Student: The target is HypC, a hydrogenase maturation factor, and the binder is a nanobody. Where do they meet?

Target: MCLAIPGRITSVSGDDPIMRLGRVDFGGIVKEINLAYVPEARVGDYVLAHVGFALTVIDEAEALRVFGHLEEIARIGAAEAAQ

Starting nanobody: EVQLVESGGGLVQPGGSLRLSCAASGFTFNSNTGIHWVRRAPGKGEELVARINLLGGYTYYADSVKGRFTISADISKNTAYLQMNSLRVEDTAVYYCARVEPDPSSGNPLAAVYHWGQGTLVTVSS

A model of the two together, with the target as the first chain:
Amino acid sequence: MCLAIPGRITSVSGDDPIMRLGRVDFGGIVKEINLAYVPEARVGDYVLAHVGFALTVIDEAEALRVFGHLEEIARIGAAEAAQ
Amino acid sequence: EVQLVESGGGLVQPGGSLRLSCAASGFTFNSNTGIHWVRRAPGKGEELVARINLLGGYTYYADSVKGRFTISADISKNTAYLQMNSLRVEDTAVYYCARVEPDPSSGNPLAAVYHWGQGTLVTVSS
């Protein structure tokens, strides 16, 4: 499966359901993300994003869990590269 | 021609159950497919009831239906479902399914296509 990256919606623009775009903060990097897959999403929500589209809304606890998994993957990768 | 056809609506008493189906033709459900169930009640705007994104199987339910409704999709039958249990009078509405996917033909990498079905009426009354 593909890796989805968590981010927090900082603003939403557009009034067309298929062109509802959000500015999403991925830990200091803000990108424009299509929110068509997640019509329930609001400013302040965390989303998992993949290839320019938000796939789901997650709560803060879930976002922290996903960040923890990403940190663990990075630690494993660094340990393997040191070998 | 892309079509979505809803079925399974009808008249049911409070506390009853219905299963709505959304049969797709003109395209095939795939990992990029999102399916939404939206309802319109008299005198009210659209309400997103549930949605499922087939990449990852991520679901969402409105608070008003959480614990009572279940969205699913069967890729082999090219059909999505909404199982509605413990129905209430306030669930009375026309229920629509909709499809969303990225639109690679547009030249805009953030573009999407969105298709609605015709809707199926659910009436909950004693």

Tutor: The site combines target loop residues, including I18, A36, Y37, P39 and E40, with strand residues such as N34, F53, L55 and T56. All structures here are model-generated, and effects on binding are predicted from them, not measured. Numbering is sequential along each chain, not by an antibody scheme.

Student: What happens with V to W at position 100?

Tutor: This CDR3 valine rests against target A36 and Y37. The variant comes out far behind the start in the prediction. It has no reliable pose, but tryptophan may be too bulky here.

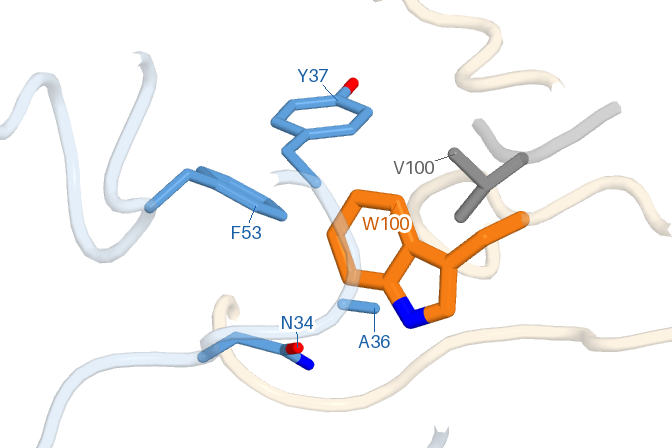
V to W at position 100 near target A36 and Y37, with the old side chain gray, the new one orange and target residues blue. Dashes in these pictures mark polar contacts in a single prediction; the text follows the consensus of the predictions, so the two can differ.

Student: And L to G at position 110?

Tutor: In CDR3, L110 touches target E32 and G52, and its backbone hydrogen-bonds to target N34. Predicted affinity falls. The new contacts are uncertain, though glycine probably sacrifices packing and loosens the loop.

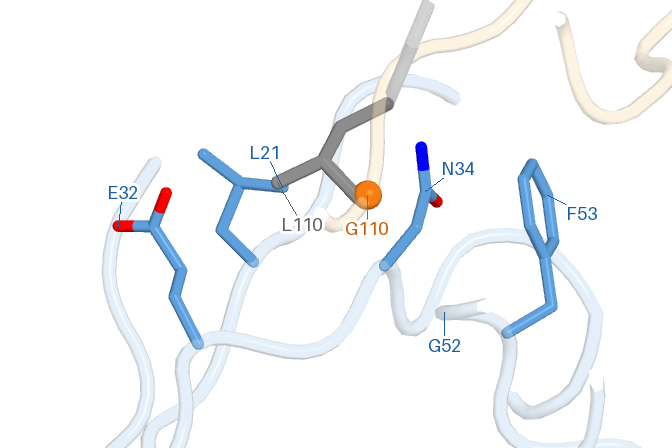
L to G at position 110, beside target E32, N34 and G52.

Student: What about L to D at position 110?

Tutor: Replacing that same leucine beside target E32 is predicted to diminish binding. No dependable pose emerges; aspartate offers less nonpolar surface and might repel the glutamate.

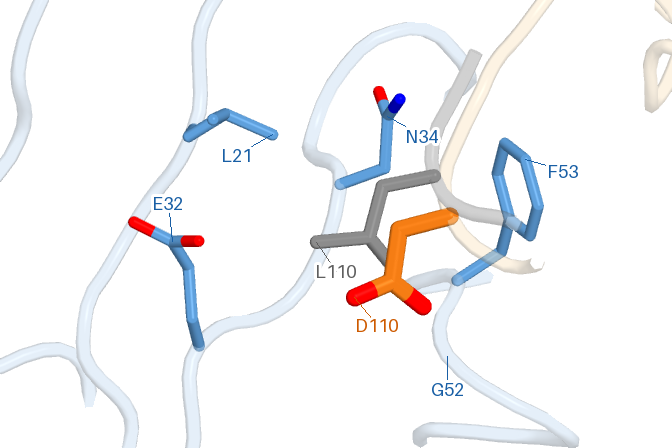
L to D at position 110, beside target E32, N34 and G52.

Student: How does E to W at position 101 fare?

Tutor: This CDR3 glutamate only grazes target Y37. The variant is expected to be a much weaker binder. Its placement is unclear, and the original contact doesn't explain so large a loss.

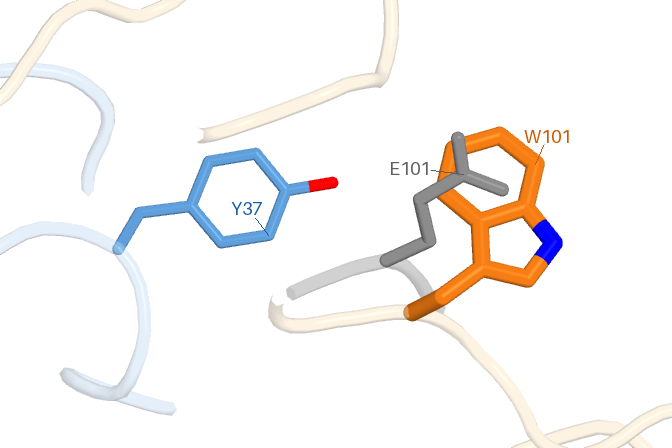
E to W at position 101, laid onto the earlier pose near target Y37.

Student: What does R to M at position 51 do?

Tutor: R51, in CDR2, forms a salt bridge with target E40. The change is predicted to destabilize the complex greatly. The geometry is unresolved, but losing the charge pair is a likely cause.

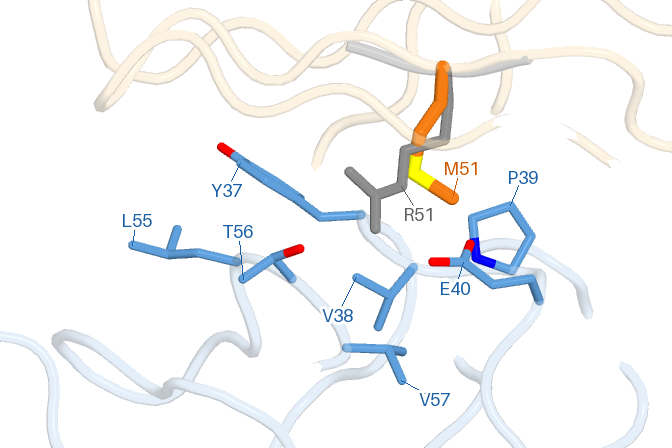
R to M at position 51, overlaid on the earlier pose near target Y37, E40 and T56.

Student: And R to K at position 51?

Tutor: The starting point is again arginine paired with target E40. Lysine comes out behind the best design so far in the prediction, though less severely than methionine. With no trustworthy pose, I can only infer that charge helps and that arginine's reach or hydrogen bonding also matters.

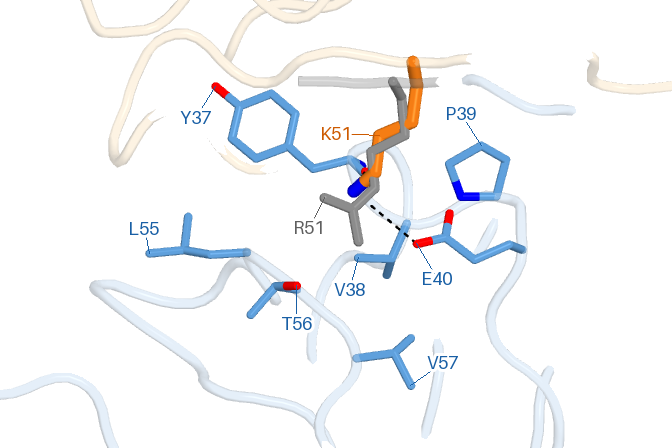
R to K at position 51, near target Y37, E40 and T56.

Student: What follows from P to R at position 102?

Tutor: This CDR3 proline lies against target Y37 and F53. Predicted affinity falls sharply. Arginine can't be placed with confidence; a long, charged side chain may fit poorly against these rings, and the loop may need proline's rigidity.

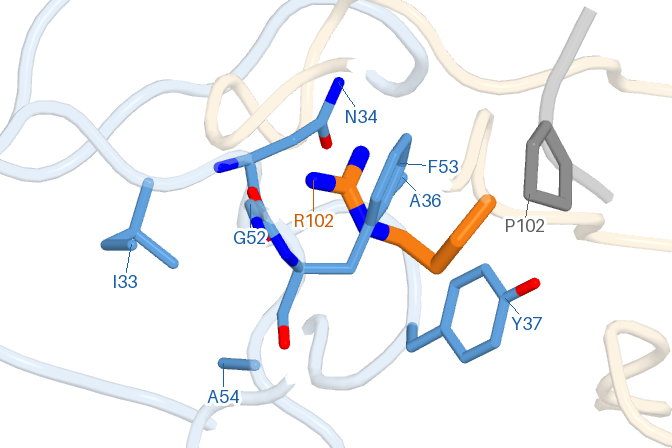
P to R at position 102, laid onto the earlier pose near target Y37 and F53.

Student: How about L to H at position 55?

Tutor: The binder's L55, in CDR2, meets the target's own L55. Histidine is predicted to diminish binding greatly. Its contacts are unknown, but a polar ring plausibly makes a poor partner for leucine.

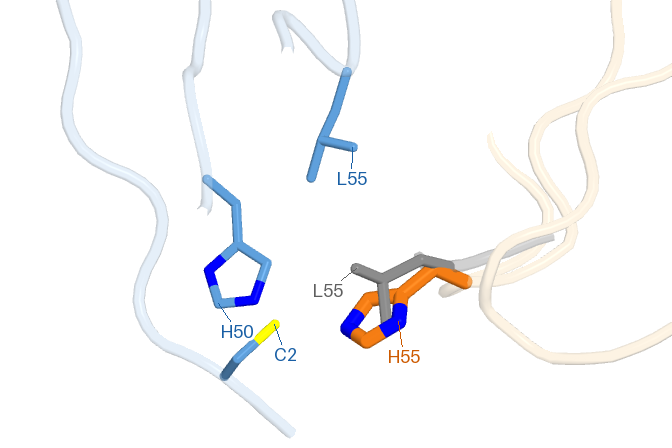
L to H at position 55, overlaid on the earlier pose near target H50 and L55.

Student: What does A to W at position 112 bring?

Tutor: This CDR3 alanine only brushes target I18, N34, A36 and F53. Predicted affinity is essentially unchanged, so alanine stays. Tryptophan packs against target M19, N34, A36, Y37 and F53, and binder R51 gains a hydrogen bond to the target Y37 backbone. However, binder V100 loses target Y37 and binder L110 loses target G52, so gains and losses may cancel.

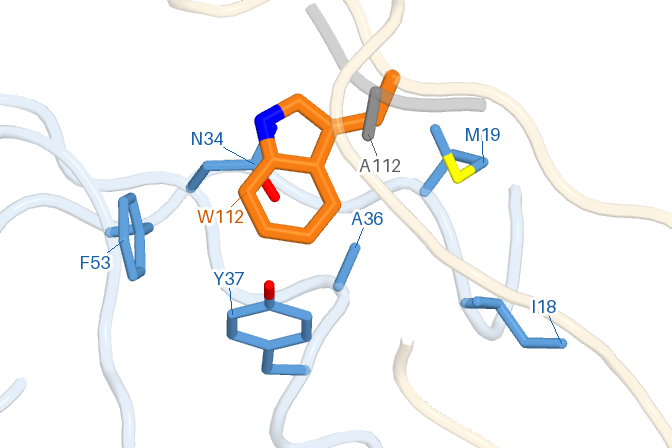
A to W at position 112, among target M19, N34, A36, Y37 and F53.

Student: And L to N at position 55?

Tutor: This replaces the leucine touching target L55. The variant is expected to be a weaker binder. Its pose is uncertain, but together with histidine it suggests that this spot prefers a nonpolar side chain.

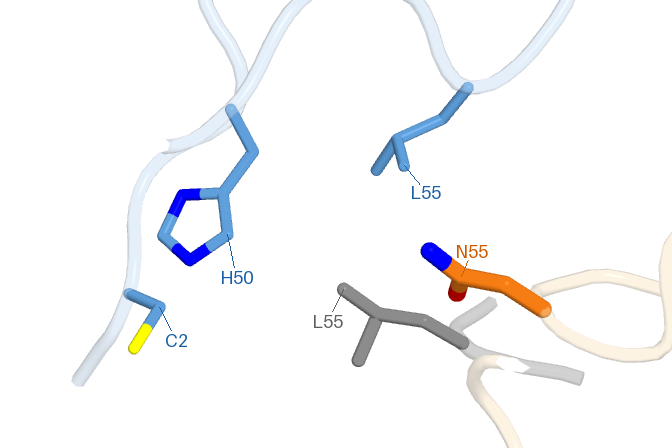
L to N at position 55, near target H50 and L55.

Student: What about V to A at position 100?

Tutor: Valine here contacts target A36 and Y37. With alanine, predicted affinity falls steeply. There is no reliable structure to inspect, but alanine may leave a gap where tryptophan would crowd, implying a narrow size preference.

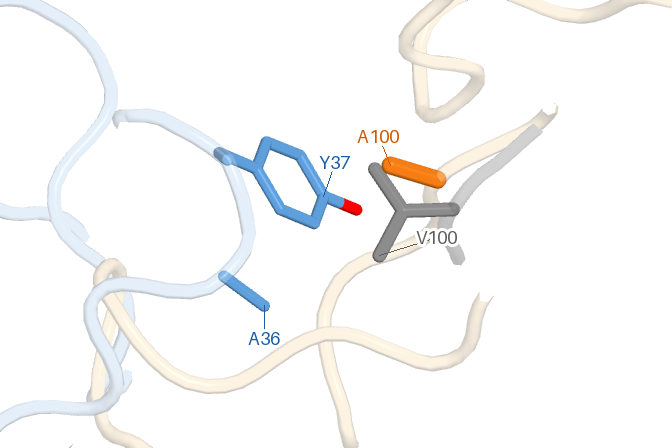
V to A at position 100, laid onto the earlier pose near target A36 and Y37.

Student: Suppose R to W at position 51 comes with Y to F at position 58?

Tutor: Binder R51 pairs with target E40, while Y58, also in CDR2, lies on target L48, L55 and T56. The pair is predicted to destabilize the complex severely, and no clear pose results. Losing the salt bridge could be enough, given the other trials at 51, so phenylalanine can't be judged separately.

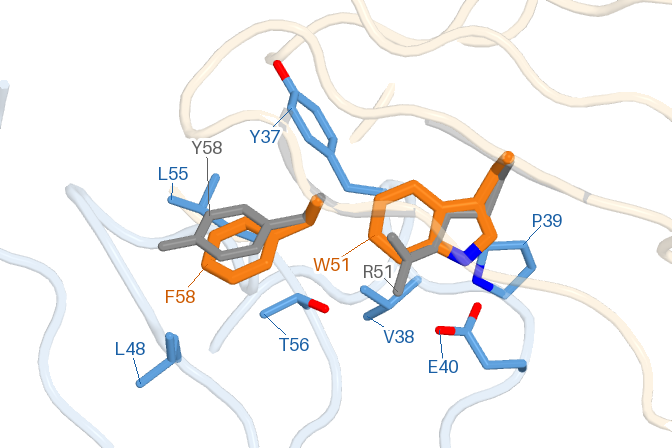
R to W at position 51 and Y to F at position 58, overlaid on the earlier pose near target E40, L48, L55 and T56.

Student: How does L to I at position 110 fare?

Tutor: Leucine touches target E32 and G52, with a backbone hydrogen bond to target N34. Isoleucine comes out ahead in the prediction, giving a new best design so far. Its contacts are the same, so they don't explain the gain. Perhaps branching nearer the backbone steadies the loop while keeping the nonpolar bulk that glycine and aspartate lack.

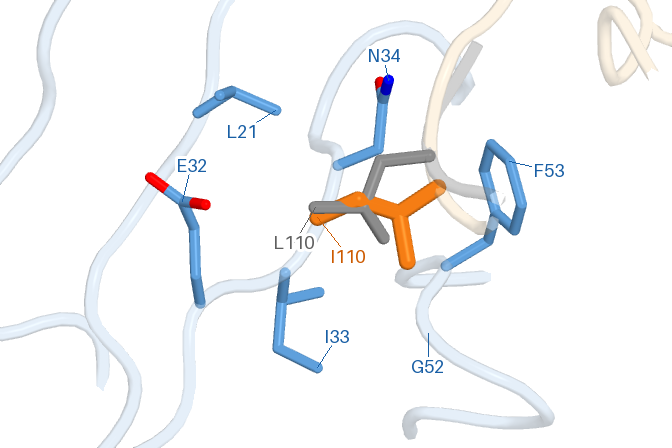
L to I at position 110, beside target E32, N34 and G52.

Student: On that design, what does N to M at position 32 do?

Tutor: This CDR1 asparagine hydrogen-bonds through its backbone to target Y37. The change is predicted to boost binding and is carried forward. Methionine keeps that bond and also reaches target H50, so extra packing may account for the gain in this setting.

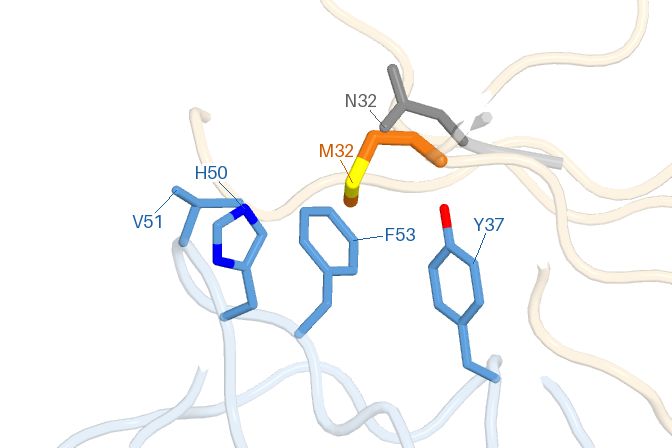
N to M at position 32, near target Y37 and H50.

Student: And Y to E at position 58?

Tutor: The tyrosine covers target L48, L55 and T56. The variant comes out far behind the best design so far in the prediction. Glutamate hydrogen-bonds to target T56, but the ring's packing is gone, and binder L55 loses target H50 and L55. Binder H36 and R51 gain contacts, apparently too little to offset putting a charge on a largely nonpolar patch.

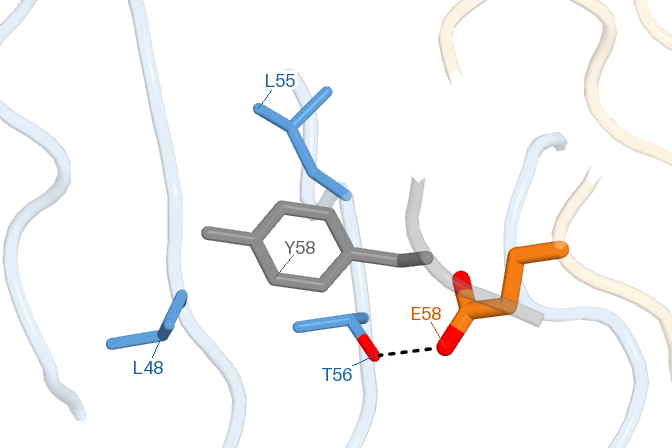
Y to E at position 58, beside target L48, L55 and T56.

Student: What about N to L at position 53 together with Y to L at position 114?

Tutor: N53, in CDR2, hydrogen-bonds to the backbone of target Y37 and L55 and leans on that tyrosine. Y114, in CDR3, touches target I18 and M19. Predicted affinity rises, and both changes are kept.

Binder L53 gives up the hydrogen bonds and packs against target Y37 and L55, while binder L114 keeps the same partners. Binder H36 gains packing with target I18 and Y37 and a hydrogen bond to the target A36 backbone, though binder L55 loses target H50. A better nonpolar fit is plausible, but neither change can take the credit alone.

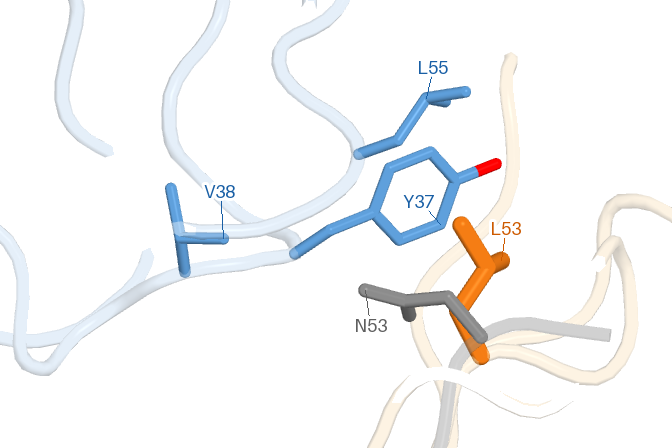
N to L at position 53, near target Y37, V38 and L55.

Student: What happens now with M to N at position 32?

Tutor: In this design, methionine rests on target Y37 and hydrogen-bonds to it through the backbone. The prediction comes out about level, so methionine stays. Asparagine keeps the bond without the packing, which suggests that methionine's earlier advantage depends on the surrounding interface.

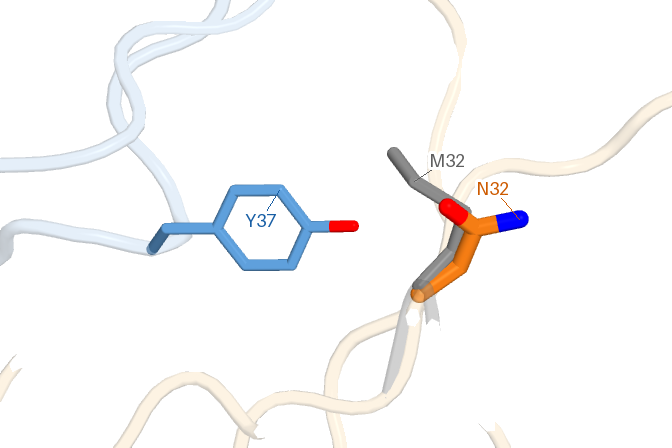
M to N at position 32, beside target Y37.

Student: And Y to M at position 58?

Tutor: Here tyrosine sits against target L55 and T56. The variant is expected to be a much weaker binder. Methionine hardly reaches either residue. Taken with glutamate, this suggests that the ring's broad shape matters and being nonpolar is not enough.

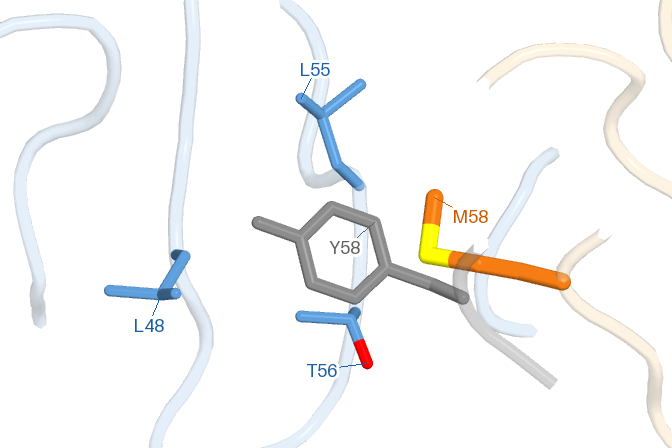
Y to M at position 58, beside target L48, L55 and T56.

Student: Which design is best overall?

Tutor: It carries N to M at position 32, N to L at position 53, L to I at position 110 and Y to L at position 114. It comes out far ahead of the start in the prediction, with moderate confidence in its modelled interface.

Final nanobody: EVQLVESGGGLVQPGGSLRLSCAASGFTFNSMTGIHWVRRAPGKGEELVARILLLGGYTYYADSVKGRFTISADISKNTAYLQMNSLRVEDTAVYYCARVEPDPSSGNPIAAVLHWGQGTLVTVSS

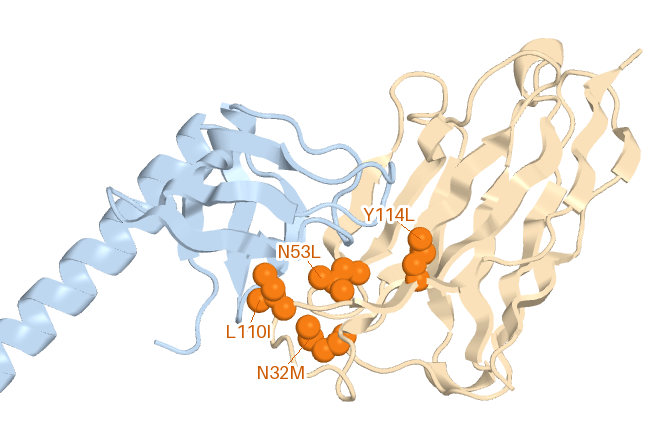
The whole final complex, with the target pale blue, the binder pale orange and side chains that differ from the start as orange spheres.

Student: So what does this target want from a binder?

Tutor: The predictions favor closely fitted, mostly nonpolar packing around target Y37, F53 and L55, plus a salt bridge to target E40. On the binder, that means arginine at 51, leucine at 55, tyrosine at 58, valine at 100 and proline at 102. Isoleucine is preferred at 110, where the backbone bonds to target N34. Leucines at 53 and 114 are favored as a pair, while 32 accepts methionine or asparagine in the final setting, and tryptophan at 112 brings no clear gain.

The predictions argue against removing the positive charge at 51, putting polar side chains at 55 or 110, stripping 110 to glycine, giving up the ring at 58, making 100 much larger or smaller, and introducing tryptophan at 101 or arginine at 102.